Designing a minibinder for sulfopyruvate decarboxylase subunit alpha

This site on sulfopyruvate decarboxylase subunit alpha, from Methanococcus maripaludis, asks a binder to cover an uneven helical surface, where glycines expose backbone between hydrophobic side chains, while accommodating charged groups nearby. The structures and binding effects described here all come from computation, not experiment.

Target sequence: MNASEAVYKAILDSGVDFVTSVPCANLKTVLNYLNDDKDIQHIPVTREEEGIGVCTGAYLGGRKTALLMQNSGLGNSINAIGSLVKVYKIPILIIISHRGDLKEKISAQIPMGQWTKKLLETVEIPYFSPKTPDEAYKLIKDASELSINMEYPVAILLDALYWEHDK

Starting binder, 64 residues: NKIVDFFRKALELVKAGSKGSKADLVYASLTFIAHVKEPEARKLFDEIVKVSKNEKFRREIAKQ

The two are predicted to dock like this:
């Protein structure tokens, strides 16, 4: 499996049936797979904090949820994580395209790239950074189960080196 | 019961006419749990729809 196939199949095999997203370049292929899947409801949103709210509602309505976003979206999601997710103990599988780290060439991306893990730690979201498609498949499935068991989000960080496996 | 707890607090927020980012998030959540079958949760949701003056939310629920 290539990088995008592994992410998509892990989402399916986790039993996730409701996905929100904010599009970005690295997620494009995964989002196209989700759009073509008739067993998954995919709701694109304009801001990542809206995606947190939508996933909260879908979970309370009985769905198993994931949020797909770029790491910069954590900046607008902190309040939603505190006031909705932590308060009501909402599980969410969060899949993050992690820019602004190793191999980043655009200076404006670097601060959030360096802050991503610190922000996740601040809001108490466990995270795992698979390096290969086979590792991502296993860790995404494990992260989805952990999120349900701890009643809180769990994040998967997919950096520039990970996405090279799409080639 | 998380959904009942959420709906009780959402109803208080709606009755108060609350606005801002917290209210927007609560309304986003309410839009995606409209198919709730639990009787107590369903009664609370129906009351929220009845008393809400949020026009975007009312339009979204009316489509269902």

The binder's first helix lays Ile3, Phe6 and Lys9 across target Leu60 and Tyr88, while its Lys2 reaches target Lys89 and Glu151. Its second helix and the following loop present Leu25, Ser29, Phe32 and Ile33, mainly to the target helix bearing Gly53 and Gly57. Each mutant is made from the working design, the best binder so far.

1. With Lys2→Val/Ile33→His, predicted binding suffers badly. No reliable pose remains. Valine cannot reproduce the lysine's salt bridge to target Glu151, and histidine brings a polar ring where isoleucine lay against target Gly57 and Leu60. Either could contribute.

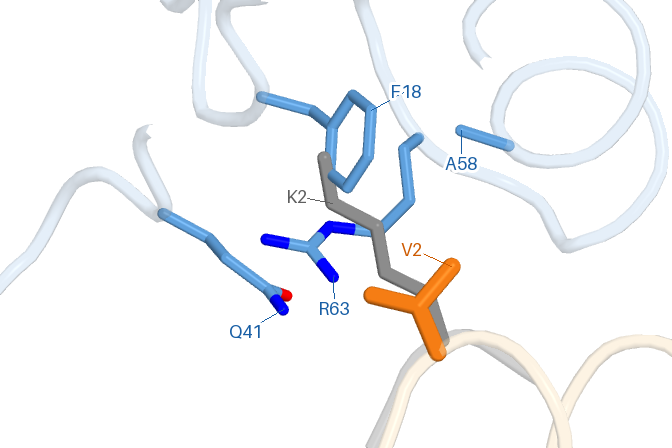
Lys2→Val near target Phe18 and Ala58, with the old binder laid onto the new pose, the old side chain gray, the new one orange and target residues blue. Only one of the repeated predictions is pictured each time, with dashes for its possible hydrogen bonds; the text goes by what most predictions agree on, which may be fewer bonds.

2. Lys2→Asp/Leu25→Trp/Ser29→Gln/Ile33→Leu appears to impair modelled binding severely. The binder's placement becomes uncertain. Plausibly, aspartate repels target Glu151, while tryptophan and glutamine crowd the second helix's approach to target Ala80 and Gly53.

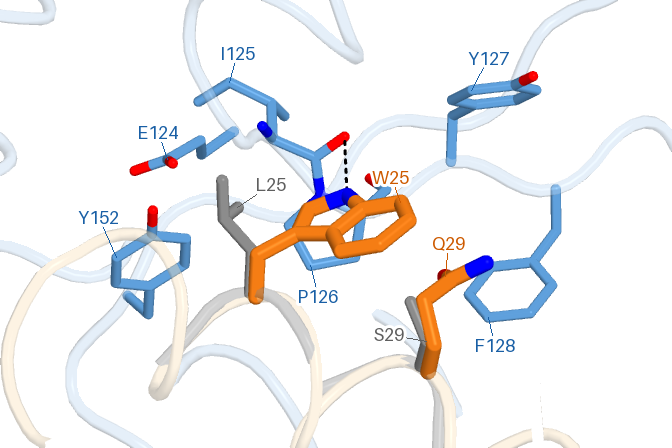
Leu25→Trp/Ser29→Gln near target Ile125, Tyr127 and Phe128, with the old binder overlaid on the new pose.

3. Predicted binding after Ile33→Glu is about the same. Glutamate still rests on target Gly57, but both it and binder Ile3 are out of contact with target Leu60. Binder Phe6 now reaches target Leu84, and the second helix engages target Gly53 more closely, perhaps compensating. The working design stays.

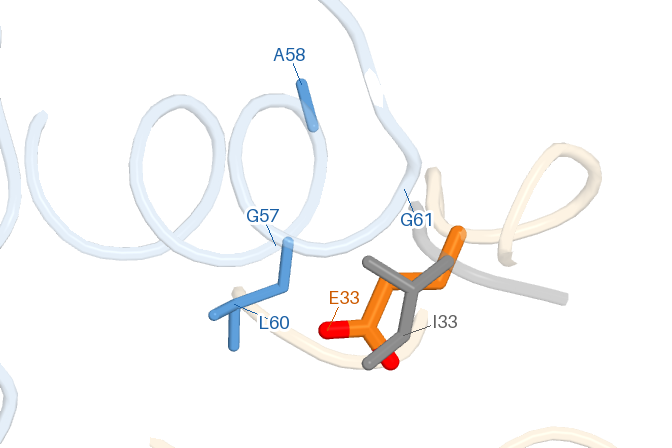
Ile33→Glu beside target Gly57 and Leu60.

4. For Lys2→Tyr/Ile3→Glu/Phe6→Tyr/Ser29→Leu, the prediction is greatly reduced binding. There is no trustworthy pose to inspect, but the mutations remove a salt bridge, make the partners of target Leu60 more polar and add bulk opposite target Gly53.

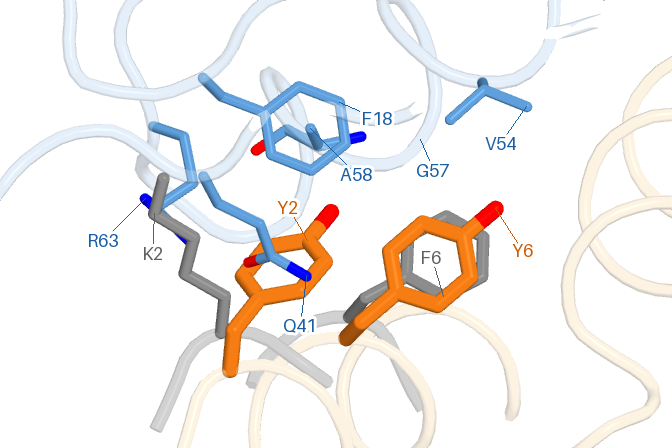
Lys2→Tyr/Phe6→Tyr near target Phe18 and Val54, with the old binder overlaid on the new pose.

5. With Lys22→Tyr, computed binding suffers. The lysine had no steady partner, whereas the ring lies against target Ser83. The binder also gains contacts with target Tyr88, Leu84 and Gly57, though its Ile3 leaves target Leu60. These contacts do not readily explain the decline.

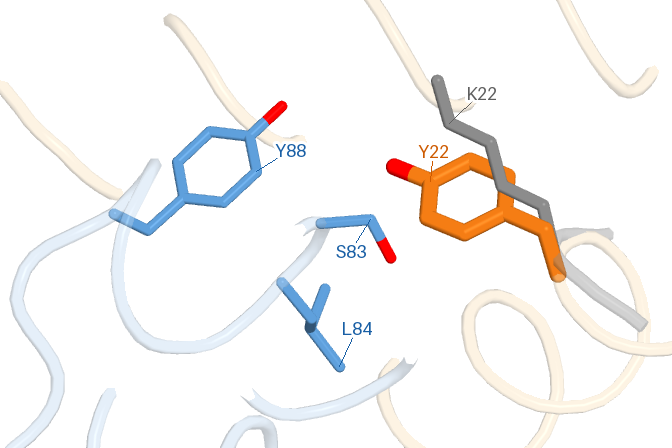
Lys22→Tyr beside target Ser83, Leu84 and Tyr88.

6. Ile3→Leu/Lys9→Asp/Lys22→Tyr/Phe32→Gln appears to improve predicted binding greatly, and this becomes the working design. Binder Asp9 adds a hydrogen bond to target Tyr88, which lysine merely leaned on, and binder Tyr22 covers target Ser83 and Leu84. Binder Gln32 keeps target Val54, trading Phe18 and Ile43 for Gly57, while binder Leu3 only grazes target Leu60. Elsewhere, binder Lys2 gains a hydrogen bond to target Tyr59, and binder Phe6 reaches target Leu84. No single mutation can take the credit, and since the tyrosine alone was unfavorable, its value may depend on context.

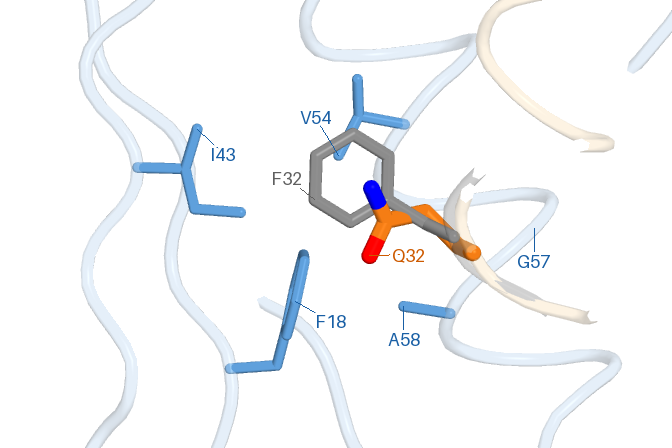
Phe32→Gln among target Phe18, Ile43, Val54 and Gly57.

7. Modelled binding after Ser29→Ile/Ile33→Met is much weaker, and the pose is unreliable. Serine hydrogen-bonded to the backbone of target Gly53, a close approach that probably leaves little room for branched isoleucine. Methionine's effect at target Gly57 and Leu60 cannot be separated out.

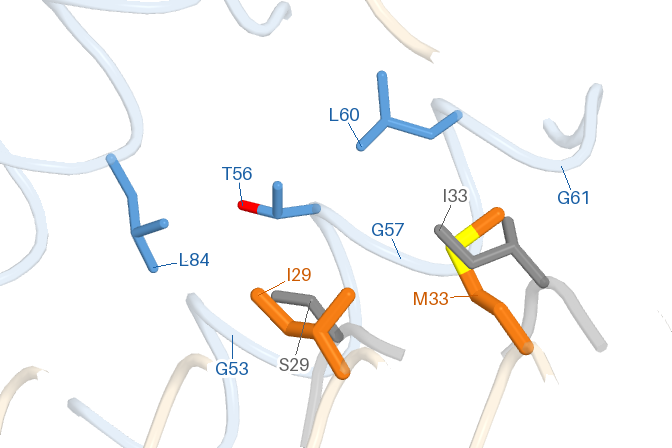
Ser29→Ile/Ile33→Met beside target Gly53, Gly57 and Leu60.

8. For Lys2→Ile/Phe6→Gln/Asp9→Met/Gln32→Trp, the calculation points to sharply reduced binding. No convincing complex forms. The first helix gives up its polar links to target Tyr59, Glu151 and Tyr88, along with the ring that spanned target Leu60, Leu84 and Tyr88, which is probably too much at once.

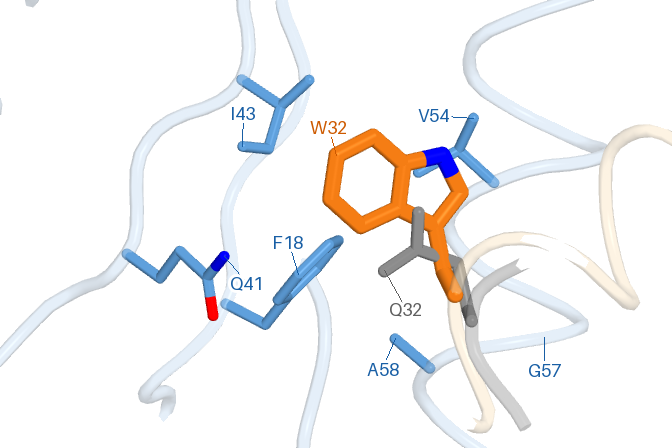
Gln32→Trp among target Phe18, Ile43 and Val54.

9. With Lys2→Trp/Phe6→Lys/Leu25→Tyr/Gln32→Tyr, expected binding suffers heavily. The docking is again doubtful. A lysine at binder position 6 would put charge into a hydrophobic patch, and the new aromatic rings may be hard to accommodate.

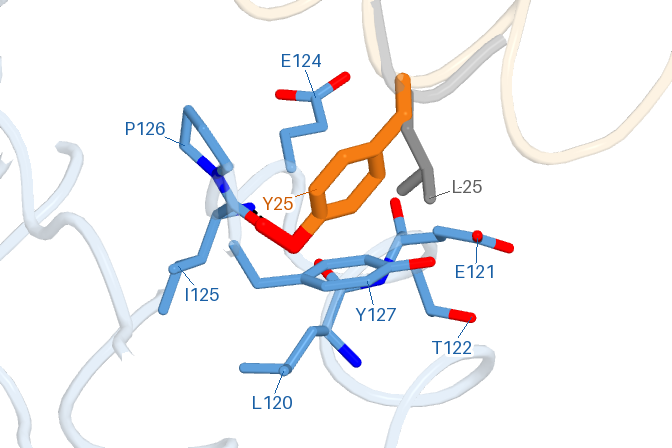
Leu25→Tyr near target Glu121, Ile125 and Tyr127, with the old binder overlaid on the new pose.

10. Lys2→Glu appears to impair predicted binding. Glutamate rests against target Tyr88, forfeiting the salt bridge to target Glu151 and the hydrogen bonds to the target's Tyr59 and Lys89 backbone. Binder Phe6 also slips off target Leu84. This single mutation suggests that the site prefers a positively charged hydrogen-bond donor here.

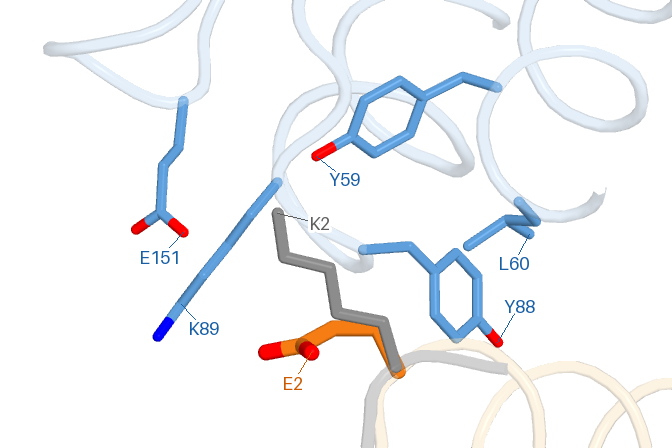
Lys2→Glu beside target Tyr59, Tyr88, Lys89 and Glu151.

11. Computed binding after Lys2→Trp/Leu3→Trp/Phe6→Trp/Gln32→Ile is far weaker, with no dependable placement. Besides removing the lysine's polar network, the clustered tryptophans may keep the first helix from seating on target Leu60 and Tyr88.

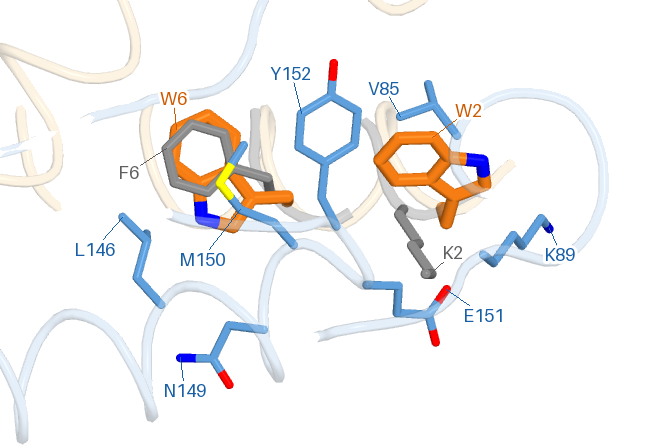
Lys2→Trp/Phe6→Trp near target Lys89, Met150 and Glu151, with the old binder overlaid on the new pose.

12. For Ile33→Leu/Lys56→Glu, the prediction is improved binding, and both mutations are carried forward. Leucine covers target Gly57 and Leu60 as isoleucine did, while binder Ala28 now meets target Gly53 and binder Gln32 meets target Phe18. Binder position 56, in the fourth helix, has no steady target contact before or after. Leucine's different branching may let the second helix settle, but an indirect effect of the charge reversal is also possible.

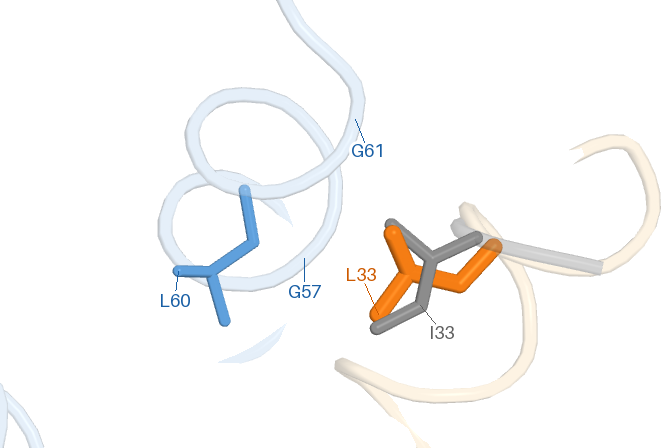
Ile33→Leu beside target Gly57, Leu60 and Gly61.

13. With Phe7→Leu, modelled binding improves, giving the next working design. Neither side chain at this first-helix position makes lasting contact with the target, but binder Leu3, one turn away, now rests properly on target Leu60. The smaller residue may adjust how the helix sits within the binder.

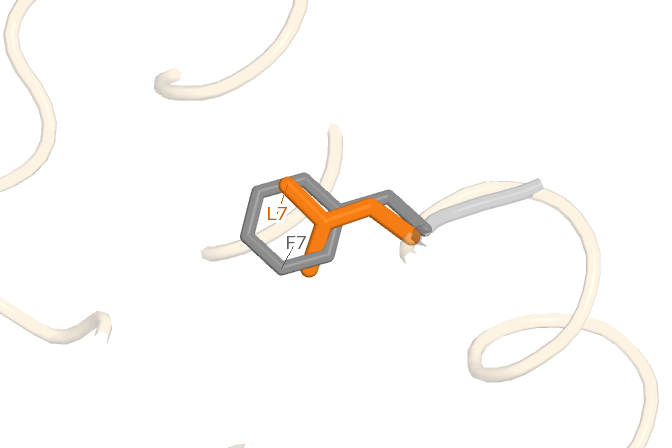
Phe7→Leu, with no target residue close enough to be drawn.

14. Gln32→Ile appears to impair predicted binding slightly. Isoleucine retains target Phe18, Gly57 and Ala58 but loses Val54, perhaps because it has less reach. Farther away, binder Lys2 loses its hydrogen bond to target Tyr59, which may also matter.

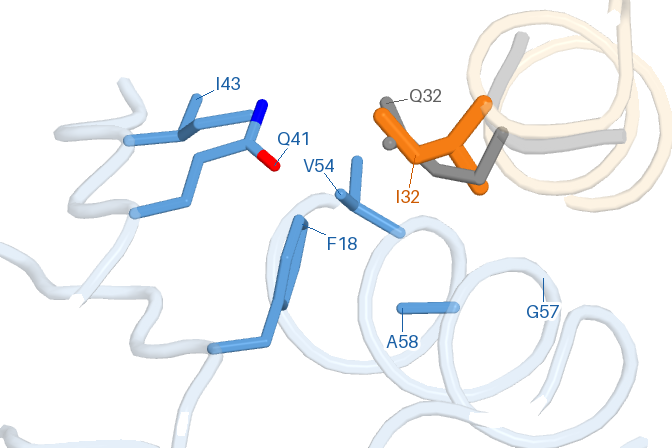
Gln32→Ile among target Phe18, Val54, Gly57 and Ala58.

15. Expected binding after Leu33→Asn is slightly weaker. Asparagine exchanges leucine's packing against target Gly57 and Leu60 for a hydrogen bond to that glycine's backbone. Since glutamate was tolerated here earlier, any preference for a hydrophobic residue in this loop seems mild.

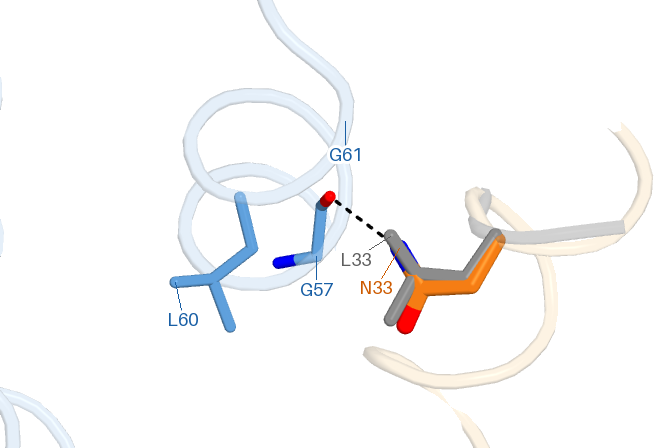
Leu33→Asn beside target Gly57, Leu60 and Gly61.

16. For Asp9→Val, the calculation leaves binding essentially unchanged, and aspartate stays. Valine loses the hydrogen bond to target Tyr88 and only brushes that residue, while binder Lys2 picks up contact with it. Either the bond is worth little or the new packing offsets its loss.

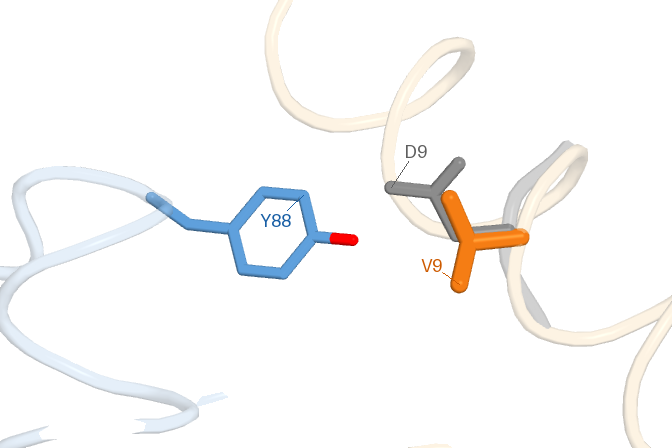
Asp9→Val beside target Tyr88.

17. With Gln32→Phe, predicted binding is practically unaffected, so glutamine remains. The ring keeps target Phe18, Val54 and Gly57 and exchanges Ala58 for Ile43. Binder Leu25 gains target Leu84 as binder Ala28 leaves target Gly53. Reaching across this patch seems to matter more than polarity.

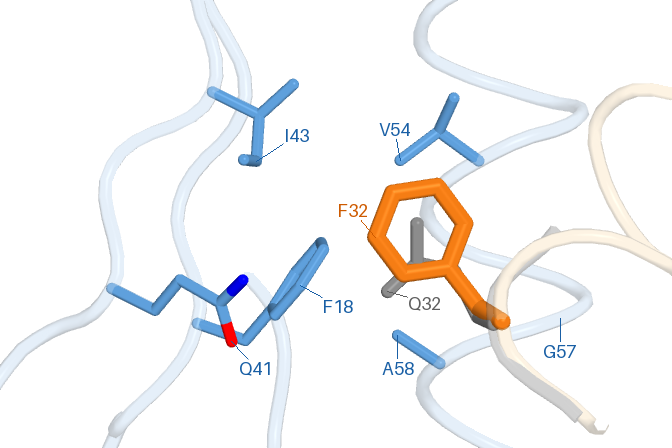
Gln32→Phe among target Phe18, Ile43, Val54 and Gly57.

18. Ser29→Ala appears to have no real effect on computed binding, and serine is retained. Alanine loses the hydroxyl's hydrogen bond to target Gly53, but preserves the bond between the backbones and touches target Thr56. Small size is therefore probably more important than the hydroxyl.

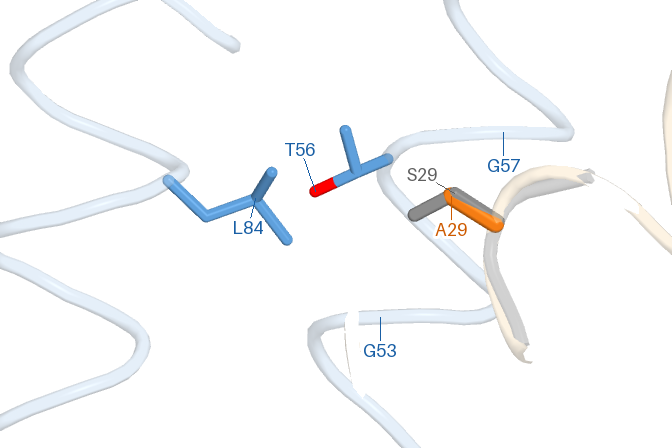
Ser29→Ala beside target Gly53, Thr56 and Gly57.

The best design is mutant 13, which carries Ile3→Leu/Phe7→Leu/Lys9→Asp/Lys22→Tyr/Phe32→Gln/Ile33→Leu/Lys56→Glu. Its interface is modelled with confidence, and it is predicted to bind far better than the starting binder.

Final sequence: NKLVDFLRDALELVKAGSKGSYADLVYASLTQLAHVKEPEARKLFDEIVKVSKNEEFRREIAKQ

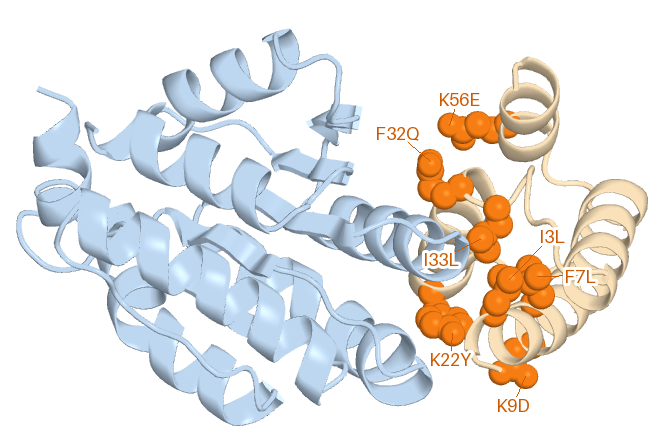
The whole final complex, with the target pale blue, the binder pale orange and side chains that differ from the start as orange spheres.

On the binder's first helix, the predictions favor lysine at position 2, facing target Tyr59, Lys89 and Glu151, and leucine over phenylalanine at position 7, away from direct contact. Binder Leu3 and Phe6 provide hydrophobic cover for the target's Leu60, Leu84 and Tyr88 patch, although neither position was varied alone. Binder position 9 accepts aspartate or valine.

On the second helix, the predictions favor serine or alanine at position 29, against target Gly53, and glutamine or phenylalanine at 32, long enough to reach target Val54. Leucine is mildly preferred at 33 in the adjoining loop. Binder Tyr22 and Leu25 extend the interface over target Ser83, Leu84, Glu49 and Ala80, without evidence that either helps on its own. The things to avoid are an acid at binder position 2 and, less certainly, bulk at 29 or replacement of Phe6, both of which occur only in combined mutants that lose a reliable pose.